# Editing a minibinder against a probable cytosol aminopeptidase

The target was a probable cytosol aminopeptidase from Acidimicrobiales, possibly a single domain of it.

Target sequence: MTDNMLGGDATRPGDVLTIRNGKTIEVLNTDAEGRLVLADALSLASEAKPDAIVDLATLTGACMVALGPKIAGLMGRNDGFLDQVEAASERSGERVWHLPLPGDYRRMVDSSVADMKNIGGSYGGALTAGIILGEFVADGIAWAHLDIAGPAFTDSDDAELTRGGTGFGVRLLLELVTAFQVPQAG

Starting minibinder: LYIIHHGYLDESIEQYPVDDDDDDDDDNVIVDEDGDTIIIRLDPDGDESPRDQFIRRYRRALRRRR

Predicted starting complex, target first:
């Protein structure tokens, strides 16, 4: 049981939360709760020491601004595993684009009171969100993060589909798991 | 292999044909209290294909979101 179960009113700006893996996050923006929930989930998954973790998250508006409504941002580590995700994207037609996790952006989420804060500065929000999440994937585990904020929702101009969830990722995940090969240690 | 999904789940997975015999899948599917996040464990070396595991467990997550 993590001590970071989030409710709407349970977290206030300035709170310091302890994530399942023991790291702490200063919460500066309660609307950025997705990365806190994912931090717990990634920590839990890491305890099992799997060969790989892939996460899909409707996570940042910055990713939608950068890539638009039809392309998810792909981030992570272990190039072989990321290649498998890109191949699954091609086979499924669900589009991704590889974005970096620059090590020198890590300072943008530095906190004076916790191990990190839950938002970075004014720029690179899709990348800093990915950097935060990577802190919760144990070393040696191949990891792919898909920020699906753009393609997860249809606007009103798309066909007769209902506004809301598009199901983006299901076909990609089917292709990925069907062809999955344990990534080489990187 | 772990799959973590944060956001709306897609009911179209129900169109894929697999047996819905999943009593042991409770150990491989976690849905958070608000239903916004699921965690699925797949065993690529198991007797059952990862595809069939994924379909069954994703469908389990849909039922548990209710």

Every structure and every effect of an edit described here was predicted by computation, not measured.

## The first strand and the second helix

Step 1 made two edits in the binder's first strand, Y2K and I4L, and the result underperformed the starting design in silico. Y2 had lain against the target's A45, A48, P50 and I53, whereas lysine reached only A45 and P50. Leucine at position 4 kept isoleucine's partners, the target's A41, L42 and D55. Both positions still made backbone hydrogen bonds to the target, but the binder's H6 lost its bond to target T58.

A flexible, charged lysine probably covers a nonpolar patch less well than an aromatic ring, and leucine favors strands less than isoleucine does. Either edit could have been responsible. The starting design remained the incumbent, the best design so far.

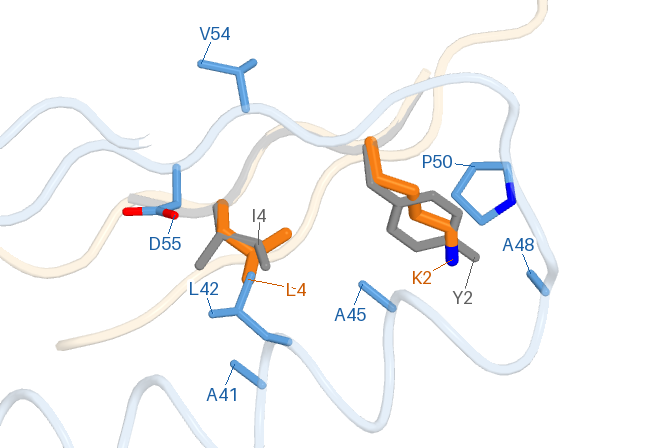
Y2K and I4L near the target's A41, L42, A45, A48 and P50, with old side chains in gray, new ones in orange and target residues in blue. Here and below, any dashes link polar atoms that lie close in one sampled model; the discussion ignores those that don't recur across predictions.

Step 2 introduced P50L in the binder's second helix and gave a better predicted binder. Proline had touched only the target's V177, while leucine reached both V177 and F180. The longer hydrophobic side chain plausibly covered more of this greasy surface, enough to outweigh a contact lost between binder Y8 and target F153. This design became the incumbent.

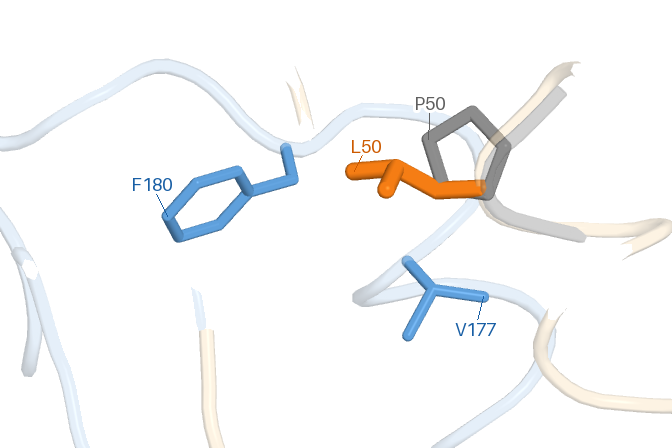
P50L beside the target's V177 and F180.

Step 3 paired I4E with I39M, and the predicted effect was strongly negative. The binder's I4 and I39, in its first and third strands, had both rested against target A41. After the edits, the binder could not be placed on the target reliably, so there were no new contacts to compare. A likely cause is the glutamate, which would put a negative charge beside the target's nonpolar A41 and L42 and acidic D55, although methionine may have contributed. Both edits were dropped.

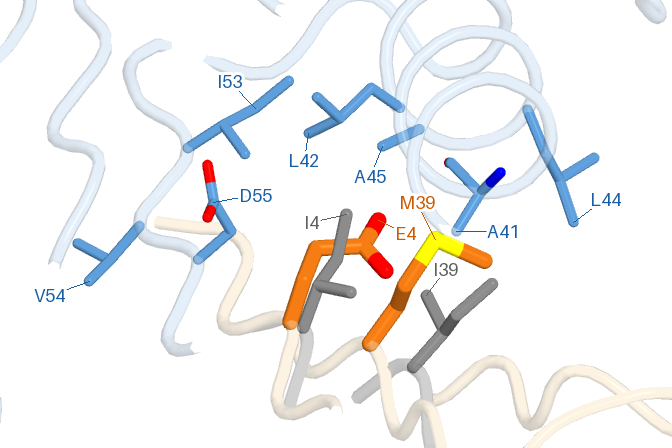
I4E and I39M with the target's A41, L42, L44, A45 and D55.

## The loops and their neighbors

In step 4, E33P and D34G left predicted binding about the same. These positions lie in the loop leading into the binder's third strand, and neither held a stable contact with the target before or after. Elsewhere, binder I13 slipped away from target L174 at no evident cost. The incumbent stayed.

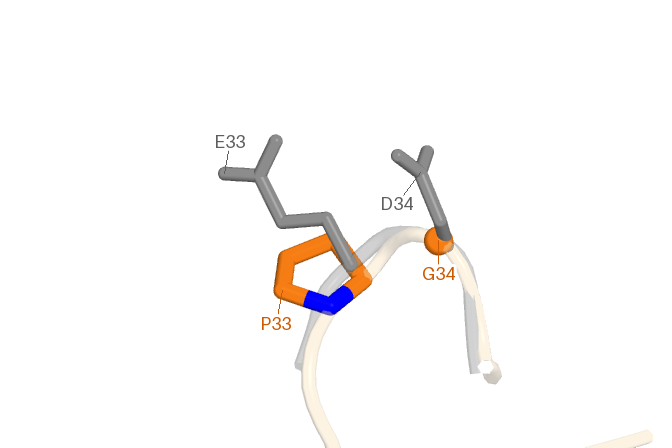
E33P and D34G, with no target residue near enough to be shown.

Step 5 combined D10G and L50A, producing a much poorer predicted binder. D10, in the loop after the binder's first strand, had sat against target G167 and V170, but glycine only grazed G165. Alanine at position 50 lost both V177 and F180. The binder's I13, Y16 and F54 also all lost touch with target L174.

A few contacts appeared elsewhere, including binder L1 with target F81, but shrinking two interface side chains seems to have loosened the hold on this whole target helix. The blame could not be divided between the edits, and neither was kept.

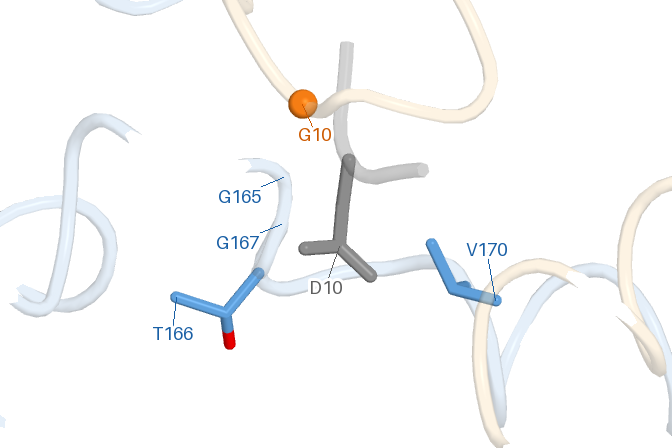
D10G near the target's G165, T166, G167 and V170.

Step 6 tried Y8S and I13L, with an essentially neutral predicted effect. The binder's loop residue Y8 had touched target G164, and serine made no lasting contact. In the binder's first helix, leucine at position 13 kept target V170 but gave up L174, while binder D10 lost target G167. These contacts apparently mattered little here. The incumbent was unchanged.

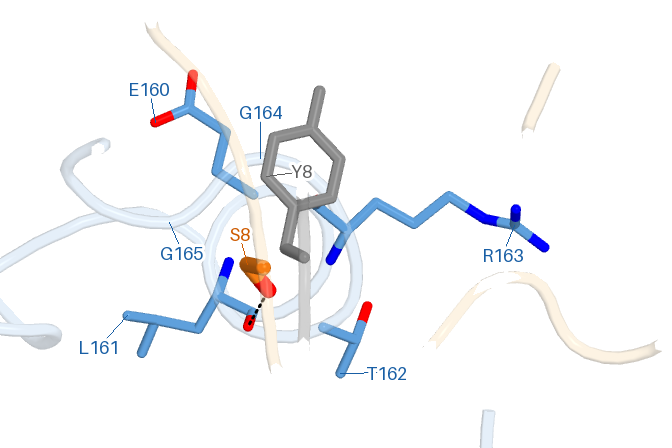
Y8S beside the target's E160 to G165.

The step 7 design, carrying H6V, Y8R and L42H, underperformed the incumbent in silico. At the end of the binder's first strand, H6 had contacted target G34, L38 and A57 and formed backbone hydrogen bonds with L56 and T58. Valine lost G34 and the bond to T58. Arginine at position 8 preserved the contact with target G164, but histidine at position 42, in the third strand, lost leucine's contact with target V177.

The weakened strand pairing and the loss of a hydrophobic contact are both reasonable explanations. All three edits were discarded.

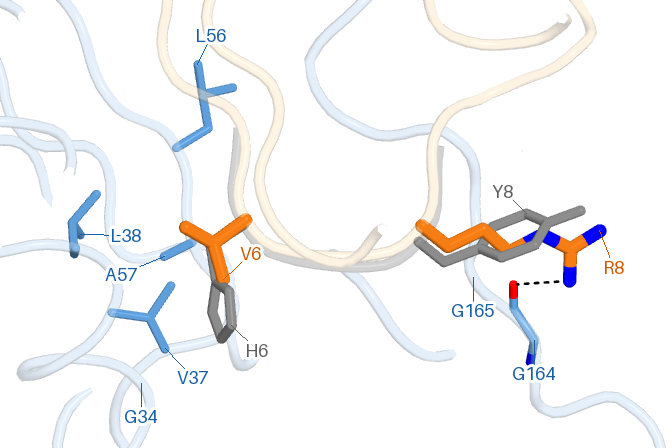
H6V and Y8R with the target's G34, L38, L56, A57, G164 and G165.

## The strand pairing and the surrounding rim

Step 8 made the single edit I4F, and the design underperformed in silico by a wide margin. Phenylalanine kept the contacts with target A41, L42 and D55, retained the backbone hydrogen bonds with V54 and L56, and added L38 and A45. Binder Y8 even regained target F153.

The contacts alone do not explain the drop. One inference is that the site suits a compact, beta-branched side chain, and that a bulky ring touches more neighbors because it crowds them. This fits the declines seen with leucine and glutamate, though those came with other edits. I4 stayed.

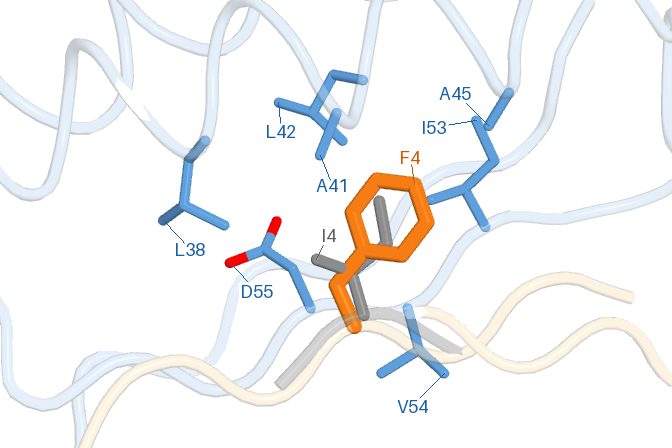
I4F among the target's L38, A41, L42, A45 and D55.

Step 9 tested E33P alone and was about level with the incumbent in silico. Neither glutamate nor proline engaged the target consistently. The binder's loop seemed to tolerate a stiffer residue without profiting from it, and the edit was not adopted.

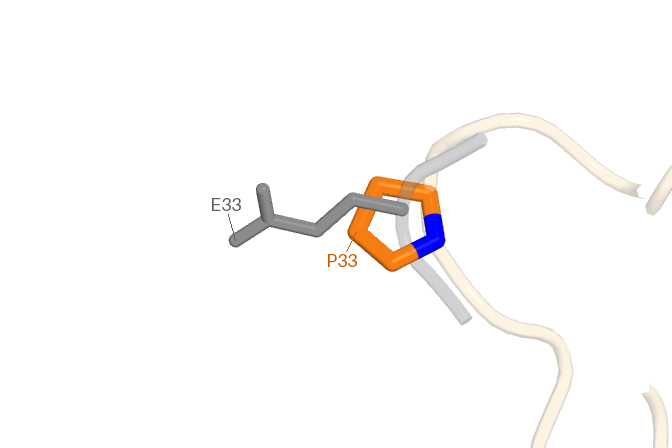
E33P, with no target residue within drawing range.

With I13F, I30V and R51N in step 10, the predicted effect was negative. Phenylalanine at position 13 touched target V170 but not L174. In the binder's second strand, valine lost the faint contact I30 had made with target L44. In the second helix, R51 had brushed target L174, V177 and T178, and asparagine instead formed a hydrogen bond to T178.

The new bond evidently did not make up for the other changes. Since losing L174 from position 13 had been harmless in step 6, that loss alone is a weak explanation. The incumbent held.

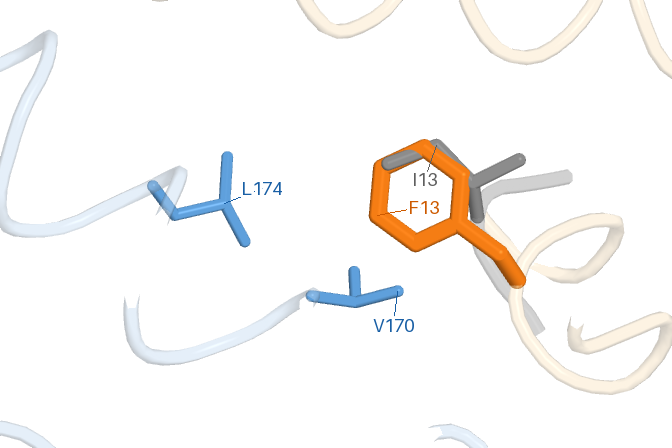
I13F next to the target's V170 and L174.

G46S, in step 11, made no appreciable difference to predicted binding. This position in the loop before the binder's second helix had no persistent target contact as either glycine or serine, which probably accounts for the indifference. G46 was retained.

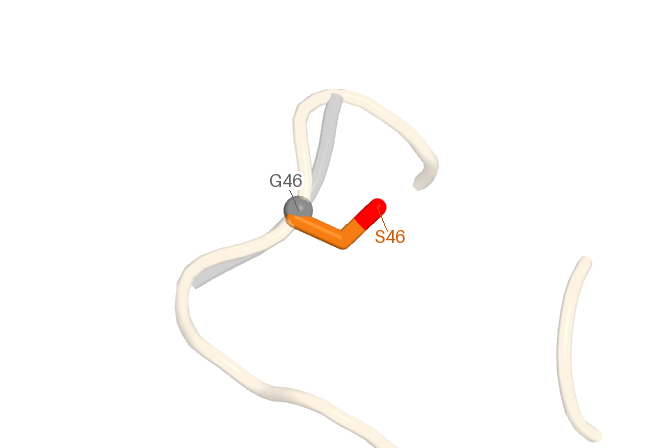
G46S, with no target residue close enough to appear.

## The hydrophobic face and the target's N-terminal loop

Step 12 brought in I3V, D32S and R65A, which together outperformed the incumbent in silico. In the binder's first strand, valine kept isoleucine's contacts with target V54 and L173. Loop position 32 traded a glancing contact with target V37 for one with target L6, and position 65, near the end of the second helix, remained off the interface. Binder L1 gained target V177 and binder I30 settled against target L44, while binder I13 lost target L174.

Valine is also beta-branched but is one carbon smaller, so it may have let neighboring side chains seat more closely. No edit was isolated, however. All three were carried forward into the new incumbent.

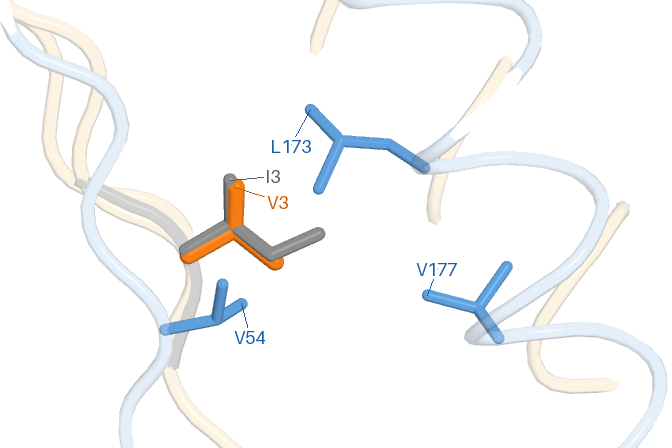
I3V with the target's V54, L173 and V177.

Step 13 applied D10A, E33R and F54Y, and was neither a better nor a poorer predicted binder. In the new incumbent, D10 touched target G167 and V170 and hydrogen bonded to the V170 backbone; alanine kept only G167. E33 now had a backbone hydrogen bond with target L6 and a contact with G7, whereas arginine merely skimmed L6. In the second helix, tyrosine at position 54 kept target L173 and L174 but lost V177.

New hydrogen bonds from binder H6 to target G34 and from binder G7 to target T58 may have offset these losses. The edits were not kept.

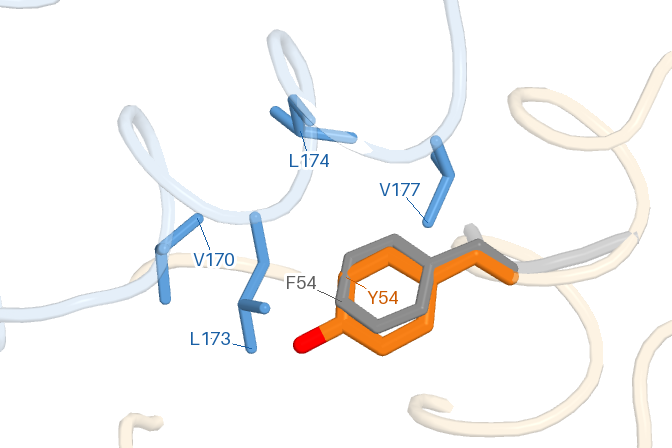
F54Y facing the target's V170, L173, L174 and V177.

Step 14, I13L with I30Q, yielded a poorer predicted binder. Position 13 touched target V170 both before and after. Glutamine at position 30 made only marginal contact with target L44, where isoleucine had fitted closely, and binder Y16 lost target L174.

I13L had been tolerated alongside Y8S in an earlier design, so suspicion falls more on the polar glutamine facing a leucine. That remains an inference, although step 10 also declined when position 30 lost its hold on L44. The incumbent stayed.

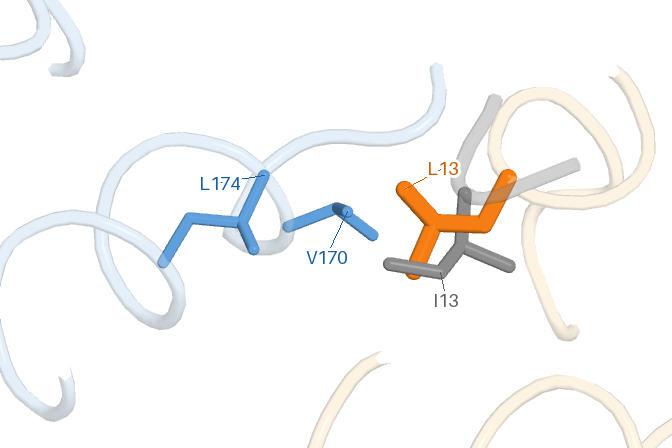
I13L near the target's V170 and L174.

Step 15 isolated F54Y, and the predicted effect was negligible. This time tyrosine reached all three of phenylalanine's partners, target L173, L174 and V177. Elsewhere, binder H6 gained target V37, while binder L1 and H5 lost target V177 and L56, respectively. The aromatic ring seemed to do the work, with the hydroxyl adding no net benefit. F54 remained.

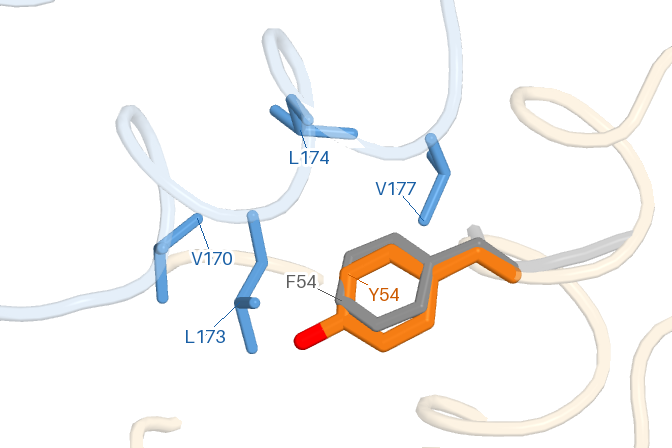
F54Y against the target's L173, L174 and V177.

Step 16 placed two prolines in the binder's loops, D27P and E33P, and the predicted effect was positive. Position 27 stayed away from the target, and position 33 gave up its hydrogen bond with target L6 and its contact with G7. The only gain was between binder D10 and target F168.

These contacts offer little explanation. The prolines may have stiffened the loops, or removing two acidic residues may have helped a very acidic binder. E33P alone had been neutral, but in an earlier incumbent, so D27P cannot take sole credit. Both edits joined the incumbent.

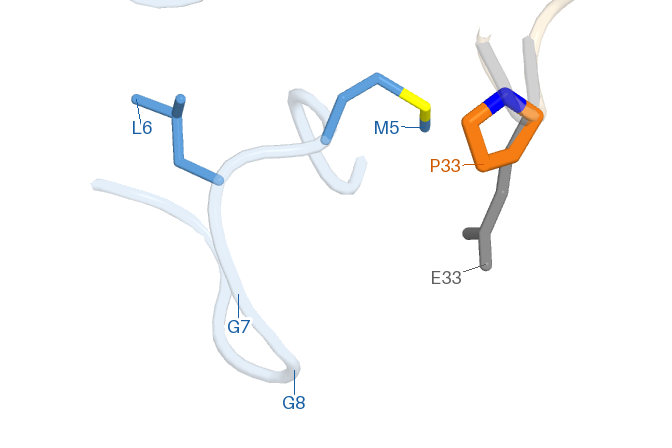
E33P near the target's M5, L6, G7 and G8.

Step 17 combined V3I, D43N and S49P, and underperformed in silico. The restored isoleucine touched target V54 and L173 just as valine had, and loop positions 43 and 49 had no stable target contact before or after. Binder D10 lost target F168 and its hydrogen bond to the V170 backbone, though it also escaped the like charge of target E94.

The result agrees with a preference for valine at position 3, but altered loop geometry could equally explain it. The edits were dropped.

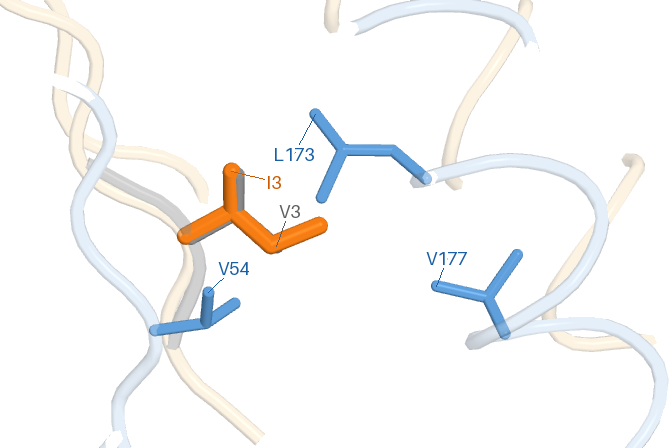
V3I with the target's V54, L173 and V177.

## The whole interface

The best design came from step 16 and carried I3V, D27P, D32S, E33P, P50L and R65A. It was a far better predicted binder than the start, with a confidently modelled interface.

Its sequence: LYVIHHGYLDESIEQYPVDDDDDDDDPNVIVSPDGDTIIIRLDPDGDESLRDQFIRRYRRALRRAR

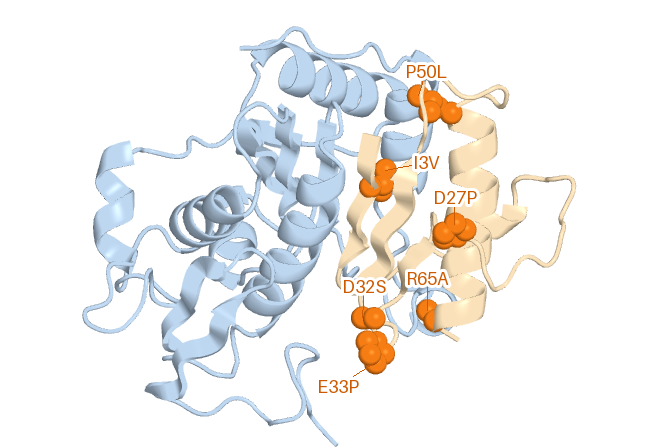
The final complex, with the target in pale blue, the binder in pale orange and side chains that differ from the start as orange spheres.

The predictions favor a binder whose first strand pairs with the target's strand, using backbone hydrogen bonds from binder positions 2, 4 and 6 to target A52, V54, L56 and T58. Position 4 gave the clearest signal, favoring isoleucine against target A41 and L42. Less certainly, because they changed in company, the preferred residues were tyrosine at 2, valine at 3 and histidine at 6.

The predictions also favor hydrophobic cover over the target's V170, L173, L174, V177 and F180. Leucine at binder position 50 improved on proline, and either phenylalanine or tyrosine served at 54, with L1, I13, Y16, L42, I55 and Y58 completing the surface. Isoleucine at 30 appeared to suit target L44. Loop positions 8, 33 and 46 were more forgiving.

The changes to avoid, by these predictions, are a bulky ring or a negative charge at position 4, trimming positions 10 and 50 together, and probably polar replacements at 2, 30 and 42. Extra contacts alone did not guarantee a better predicted binder.